# Substitutions in a helical minibinder against TusE

A lone tyrosine stood among the arginines and lysines of the binding site on the target, the sulfurtransferase TusE from Yersinia pestis. The starting design, a 63-residue minibinder, faced this site with two helices.

Target sequence: MLEFEGRIIDTDAQGYLKNSTDWSEALAPVLAEQEGITLTEPHWEVVRFVRAFYQEFNTSPAIRMLVKAMAQKYGEEKGNSRYLYRLFPKGPAKQATKIAGLPKPVKCI

Starting binder sequence: DLRIIIDILYTIERILNKIIRYLVYIEDNTSDRREKRRLDRILTIIDRIEDIIFDIIIILKAQ

This is the structural model for those sequences.
């Protein structure tokens, strides 16, 4: 669980929101700090992509889909594993999904 | 049997992702510019391998 703006936000043991409707742009930095990440605009680009992907496909993108999509939208300088792992050191797909307030991925690749 | 091949390819990608994570960690903790460039080249190669594997998985799933 975590406390935010005088409320208790329900999370699982790994830090994923239990209720995705609890997410807000104000909560995302708090979730990121639990991951040891200070959100910057490059992080937000990825988080917003993951949220949009989820709304279209009803699932979070796996790392290879995230890499390819970032390359298509922002070019190879941002669409590669080194760039994404520098932003999200413990796993870009996992950490971006968690910070985006989305459910734990069924298959985490 | 295509299902088995797809599962093997996913397993290979998981292993490569662990290697990527470790190589990025090493790169961040080394101050030698030659070593950073070498690691960057290795990471680029691994990324291309993962793209190829992903494309093969897409083809197999389209059956």

Every structure and outcome described here was computed, and none was measured.

## Trial 1: Arginine 14 to isoleucine

On a first computational pass, arginine 14 to isoleucine seemed neutral for binding. Neither side chain made a lasting contact from this position in helix 1. Elsewhere, binder Tyr10 gained backbone hydrogen bonds with target Cys108 and Ile109, while binder Asp55 lost its salt bridge to target Lys68. The starting design remained the running best.

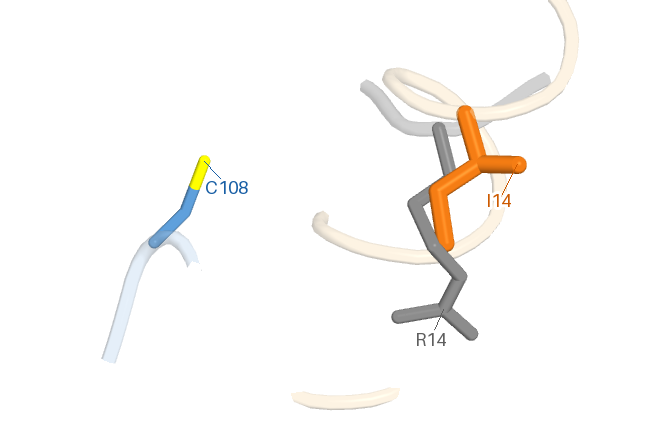
Arginine 14 to isoleucine, with the old side chain in gray, the new one in orange and target Cys108 in blue. Here and below, any dashes link polar atoms that lie close in one sampled model; the text follows the consensus of the predictions, so the two can differ.

## Trial 2: Arginine 21 to valine and phenylalanine 54 to tyrosine

Checked in silico, arginine 21 to valine with phenylalanine 54 to tyrosine looked like a downgrade. In helix 1, the short valine still touched target Tyr85 but no longer reached Lys90. In helix 2, the tyrosine kept target Arg64 and Lys68 but lost Met65. Either loss could have mattered, and both substitutions were dropped.

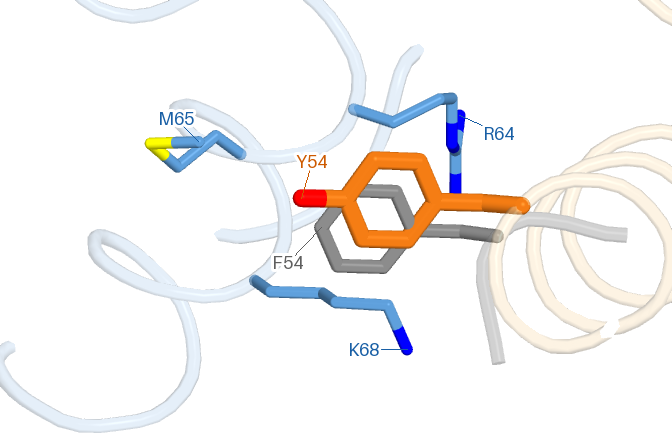
Phenylalanine 54 to tyrosine, with target Arg64, Met65 and Lys68.

## Trial 3: Aspartate 28 to valine and aspartate 40 to isoleucine

Aspartate 28 to valine with aspartate 40 to isoleucine was predicted to favor complex formation by a large margin. The aspartates, in helices 1 and 2, had formed salt bridges with target Arg86 and Arg82, respectively. Their replacements lay against those same arginines, while binder Glu50 lost its salt bridge to target Arg64.

Arginine offers a hydrocarbon stem and a flat face as well as a charge. Covering these may have been worth more than exposed salt bridges, which compete with water. Neither substitution could be credited alone, and both entered the running best.

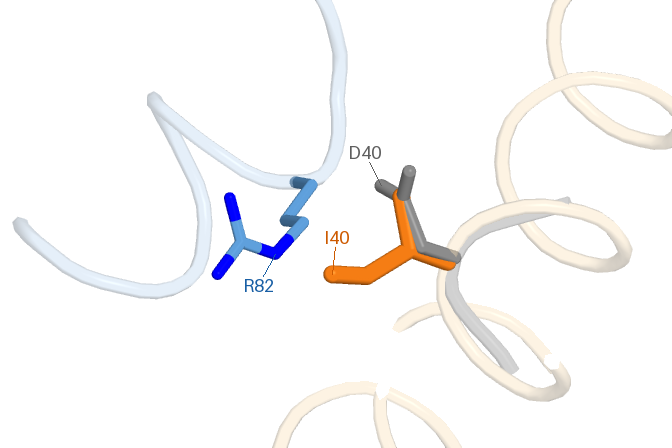
Aspartate 40 to isoleucine, with target Arg82.

## Trial 4: Glutamate 50 to glutamine and phenylalanine 54 to tyrosine

For glutamate 50 to glutamine with phenylalanine 54 to tyrosine, the predicted strength of binding shrank. Binder Gln50 still rested against target Arg64 but offered it no opposite charge, and binder Tyr54 again missed target Met65. The pair was set aside.

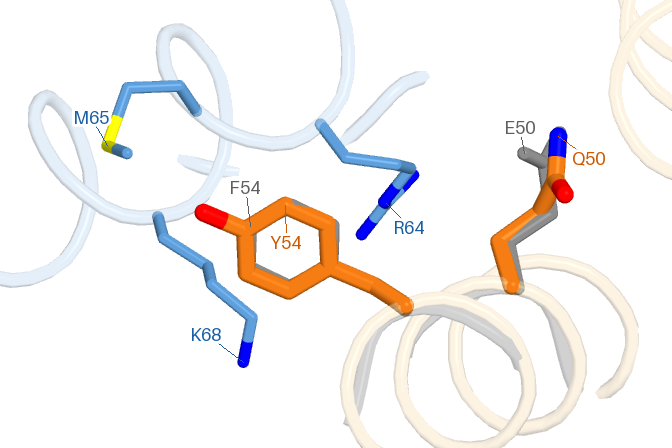
Phenylalanine 54 to tyrosine and glutamate 50 to glutamine, with target Arg64, Met65 and Lys68.

## Trial 5: Arginine 21 to tryptophan and valine 24 to tyrosine

The variant combining arginine 21 to tryptophan and valine 24 to tyrosine was modelled as binding far less strongly than the running best. Both original residues had touched target Tyr85, with the arginine also reaching Lys90 and the valine Arg86. The variant could not be placed reliably and was discarded. Large rings may have crowded this stretch of helix 1.

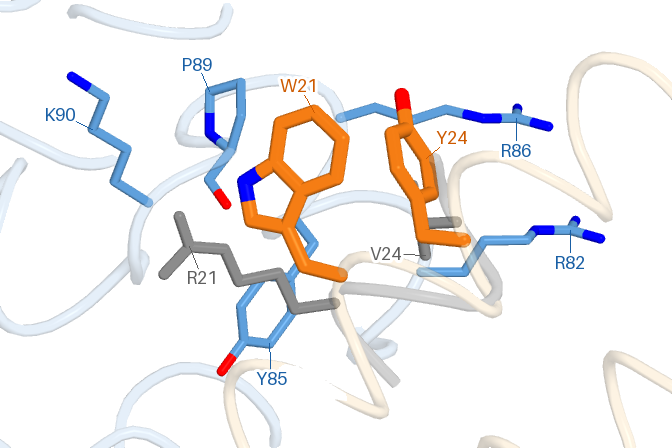
Valine 24 to tyrosine and arginine 21 to tryptophan, with target Arg82, Tyr85, Arg86, Pro89 and Lys90.

## Trial 6: Asparagine 17 to glutamate and valine 24 to aspartate

With asparagine 17 to glutamate and valine 24 to aspartate, the binder was expected to lose much of its affinity. Binder Asn17 had only grazed target Ile63 and Tyr85, whereas binder Val24 had nestled against target Tyr85 and Arg86. Burying a carboxylate there may have been costly, but no dependable arrangement emerged to show this. Neither substitution was kept.

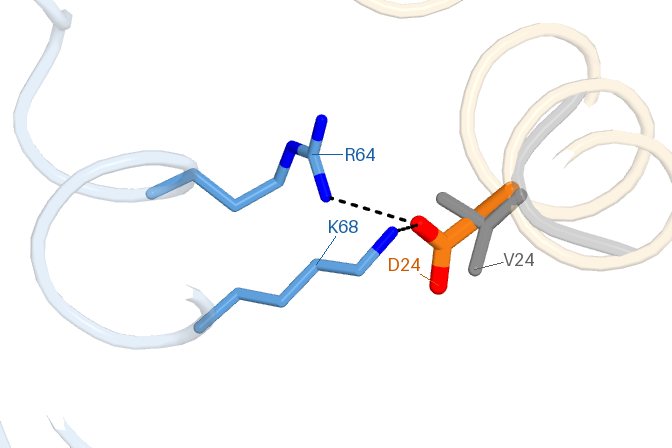
Valine 24 to aspartate, with the old binder laid onto the new pose beside target Arg64 and Lys68.

## Trial 7: Isoleucine 40 to glutamine and aspartate 51 to lysine

In the prediction, isoleucine 40 to glutamine with aspartate 51 to lysine seemed to hurt binding severely. The glutamine replaced a nonpolar partner of target Arg82, and the lysine reversed a charge that had paired with target Arg64. Poorer packing and repulsion were both plausible, though the binder's placement was too uncertain to tell. The running best stood.

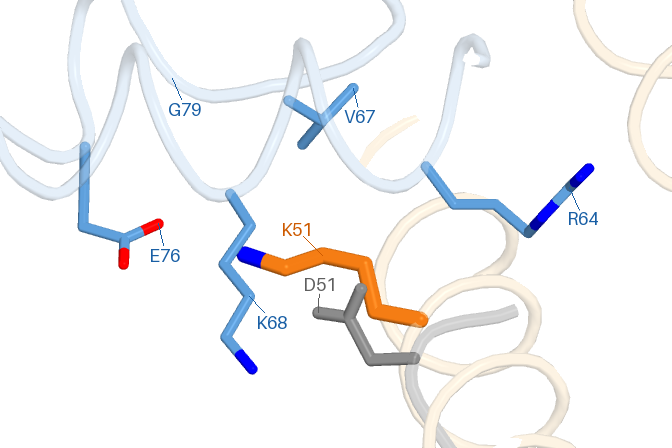
Aspartate 51 to lysine, with target Arg64, Val67, Lys68, Glu76 and Gly79.

## Trial 8: Arginine 21 to glutamine

Examined in silico, arginine 21 to glutamine looked like an even trade. Glutamine preserved the contacts with target Tyr85 and Lys90 and added a hydrogen bond to the backbone of target Pro89. Reach therefore seemed more important here than charge. Arginine stayed in the running best.

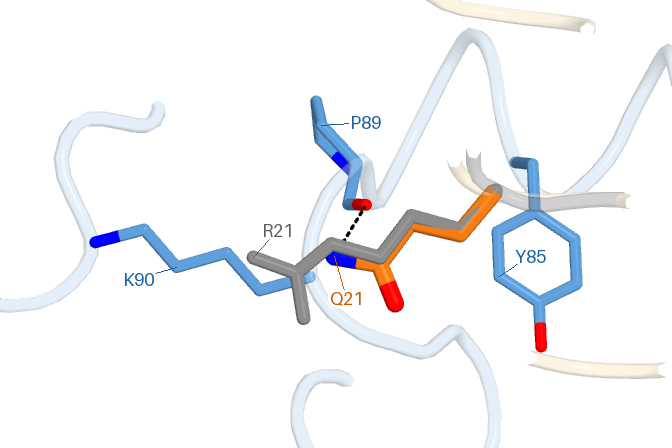
Arginine 21 to glutamine, with target Tyr85, Pro89 and Lys90.

## Trial 9: Phenylalanine 54 to tyrosine and aspartate 55 to leucine

Phenylalanine 54 to tyrosine with aspartate 55 to leucine was computed to favor complex formation slightly. The leucine found no stable partner, but binder Asp51 took over the salt bridge to target Lys68. The tyrosine again lacked contact with target Met65. The rearranged charge pairing may have helped, although neither substitution was tested alone. Both were carried forward.

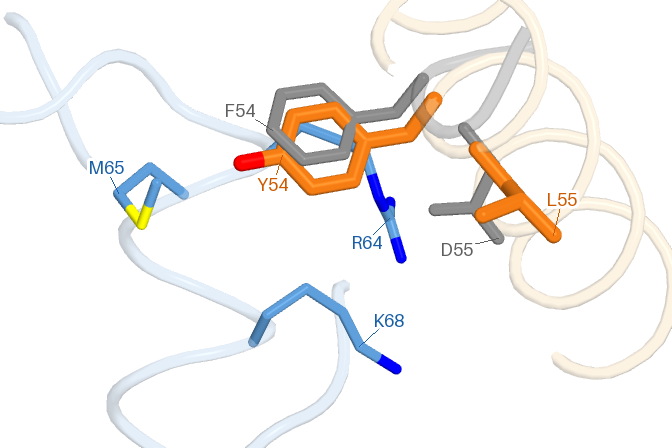
Phenylalanine 54 to tyrosine and aspartate 55 to leucine, with target Arg64, Met65 and Lys68.

## Trial 10: Tyrosine 54 to valine

For tyrosine 54 to valine, the predicted strength of binding grew slightly. Valine kept contact with target Arg64 and gave up Lys68, which now lay near the similarly charged binder Arg48. These contacts did not explain the gain, but a ring appeared unnecessary here. Val54 joined the running best.

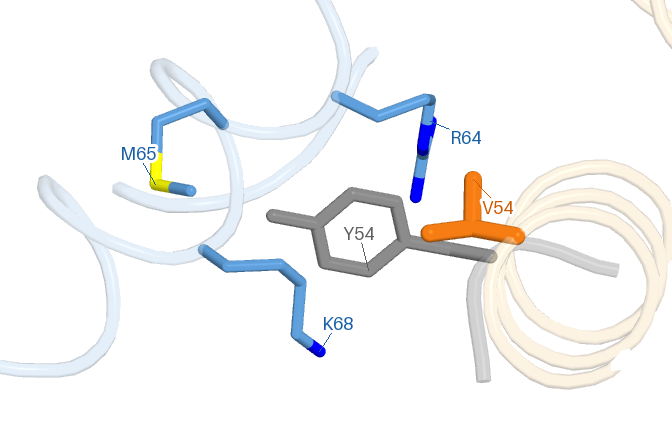
Tyrosine 54 to valine, with target Arg64, Met65 and Lys68.

## Trial 11: Tyrosine 10 to glutamate and glutamate 50 to glutamine

The variant pairing tyrosine 10 to glutamate with glutamate 50 to glutamine was predicted to bind far less strongly than the running best. Binder Tyr10, in helix 1, had only brushed target Cys108; its replacement formed a salt bridge with target Lys107 and touched Ile109. However, binder position 50 lost its charge beside target Arg64, and binder Asp51 parted from target Lys68. Despite its new contacts, the variant was dropped.

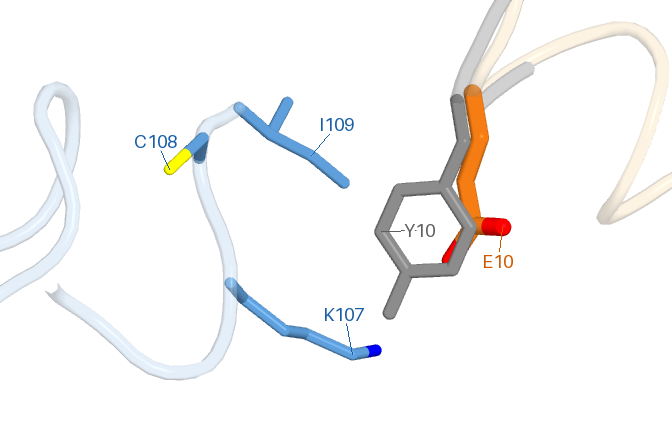
Tyrosine 10 to glutamate, with target Lys107, Cys108 and Ile109.

## Trial 12: Lysine 61 to glutamine

The lysine 61 to glutamine variant was expected to lose a little affinity. Neither residue, near the end of helix 2, held a persistent contact with the target, so the contacts left the decline unexplained. Lysine was retained.

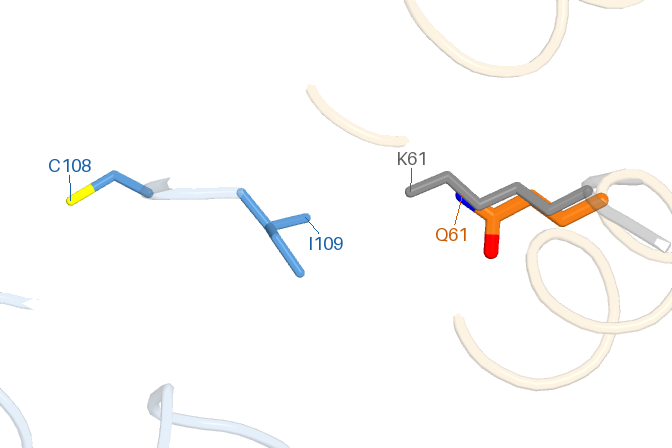
Lysine 61 to glutamine, with target Cys108 and Ile109.

## Trial 13: Tyrosine 10 to glutamate and arginine 14 to methionine

As modelled, tyrosine 10 to glutamate with arginine 14 to methionine seemed to hurt binding. Binder Met14 gained contact with target Ile109, but binder Glu10 lost the tyrosine's light touch on target Cys108 and found no replacement. These small shifts offered no clear cause, and the pair was not kept.

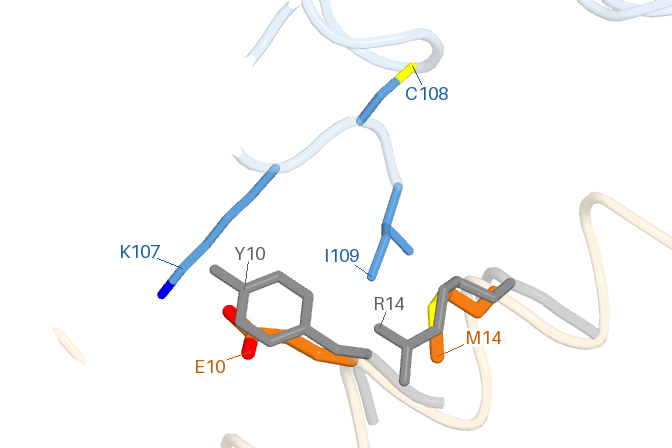
Tyrosine 10 to glutamate and arginine 14 to methionine, with target Lys107, Cys108 and Ile109.

## Trial 14: Tyrosine 10 to glutamate and leucine 43 to isoleucine

Tested in silico, tyrosine 10 to glutamate with leucine 43 to isoleucine looked like a step down. In helix 2, isoleucine met target Arg82 as leucine had, while binder Glu10 again lacked a partner. Its recurrence in unfavorable pairs cast suspicion on the glutamate without proving it responsible. The running best was unchanged.

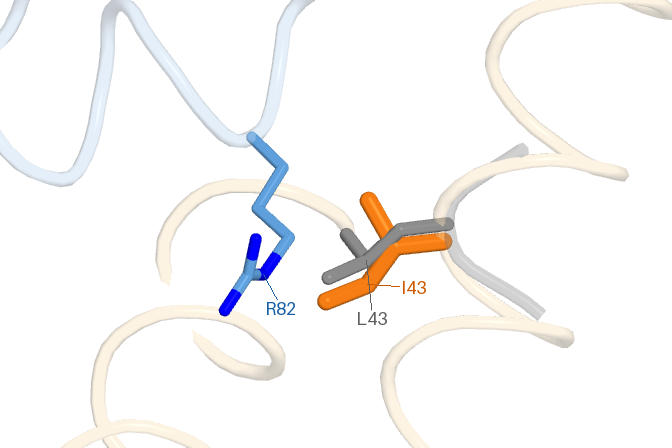
Leucine 43 to isoleucine, with target Arg82.

## Trial 15: Glutamate 50 to glutamine

Glutamate 50 to glutamine alone was predicted to disfavor complex formation. Glutamine stayed against target Arg64 and gained a hydrogen bond to it, but binder Asp51 again lost its salt bridge to target Lys68. A negative charge probably suited this basic patch even without a salt bridge of its own, and glutamate was retained. The decline was smaller than in trial 11, suggesting that binder Glu10 had added to the cost there.

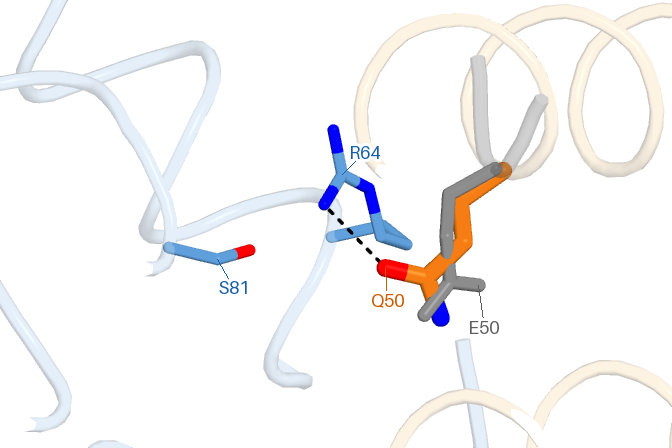
Glutamate 50 to glutamine, with target Arg64 and Ser81.

## The final design and the preferences of TusE

The overall best came from trial 10 and was predicted to bind far better than the start. Its net substitutions were aspartate 28 to valine, aspartate 40 to isoleucine, phenylalanine 54 to valine and aspartate 55 to leucine.

Final binder sequence: DLRIIIDILYTIERILNKIIRYLVYIEVNTSDRREKRRLIRILTIIDRIEDIIVLIIIILKAQ

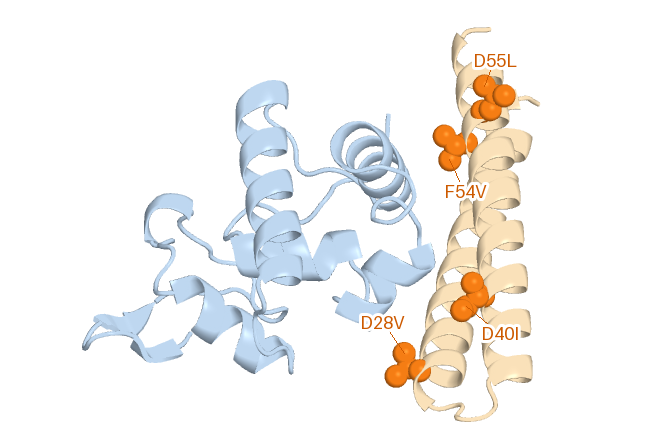
The whole final complex, with the target in pale blue, the binder in pale orange and side chains that differ from the start as orange spheres.

Around target Arg82, Tyr85 and Arg86, the predictions favored a mostly nonpolar binder surface of Ile20, Val24, Val28, Ile40 and Leu43, with Glu27 supplying salt bridges. Binder position 21 accepted arginine or glutamine, both long enough to reach target Lys90. Around target Arg64 and Lys68, the predictions favored acids at binder positions 47, 50 and 51, with a small valine sufficient at 54. Binder Asp47 also hydrogen-bonded to target Ser81, although it, like binder Ile20 and Glu27, was never varied.

The predictions argued against neutralizing binder Glu50. On the evidence of paired substitutions only, they also favored avoiding large rings at binder positions 21 and 24, acids at 10, 17 and 24, glutamine at 40 and a positive charge at 51.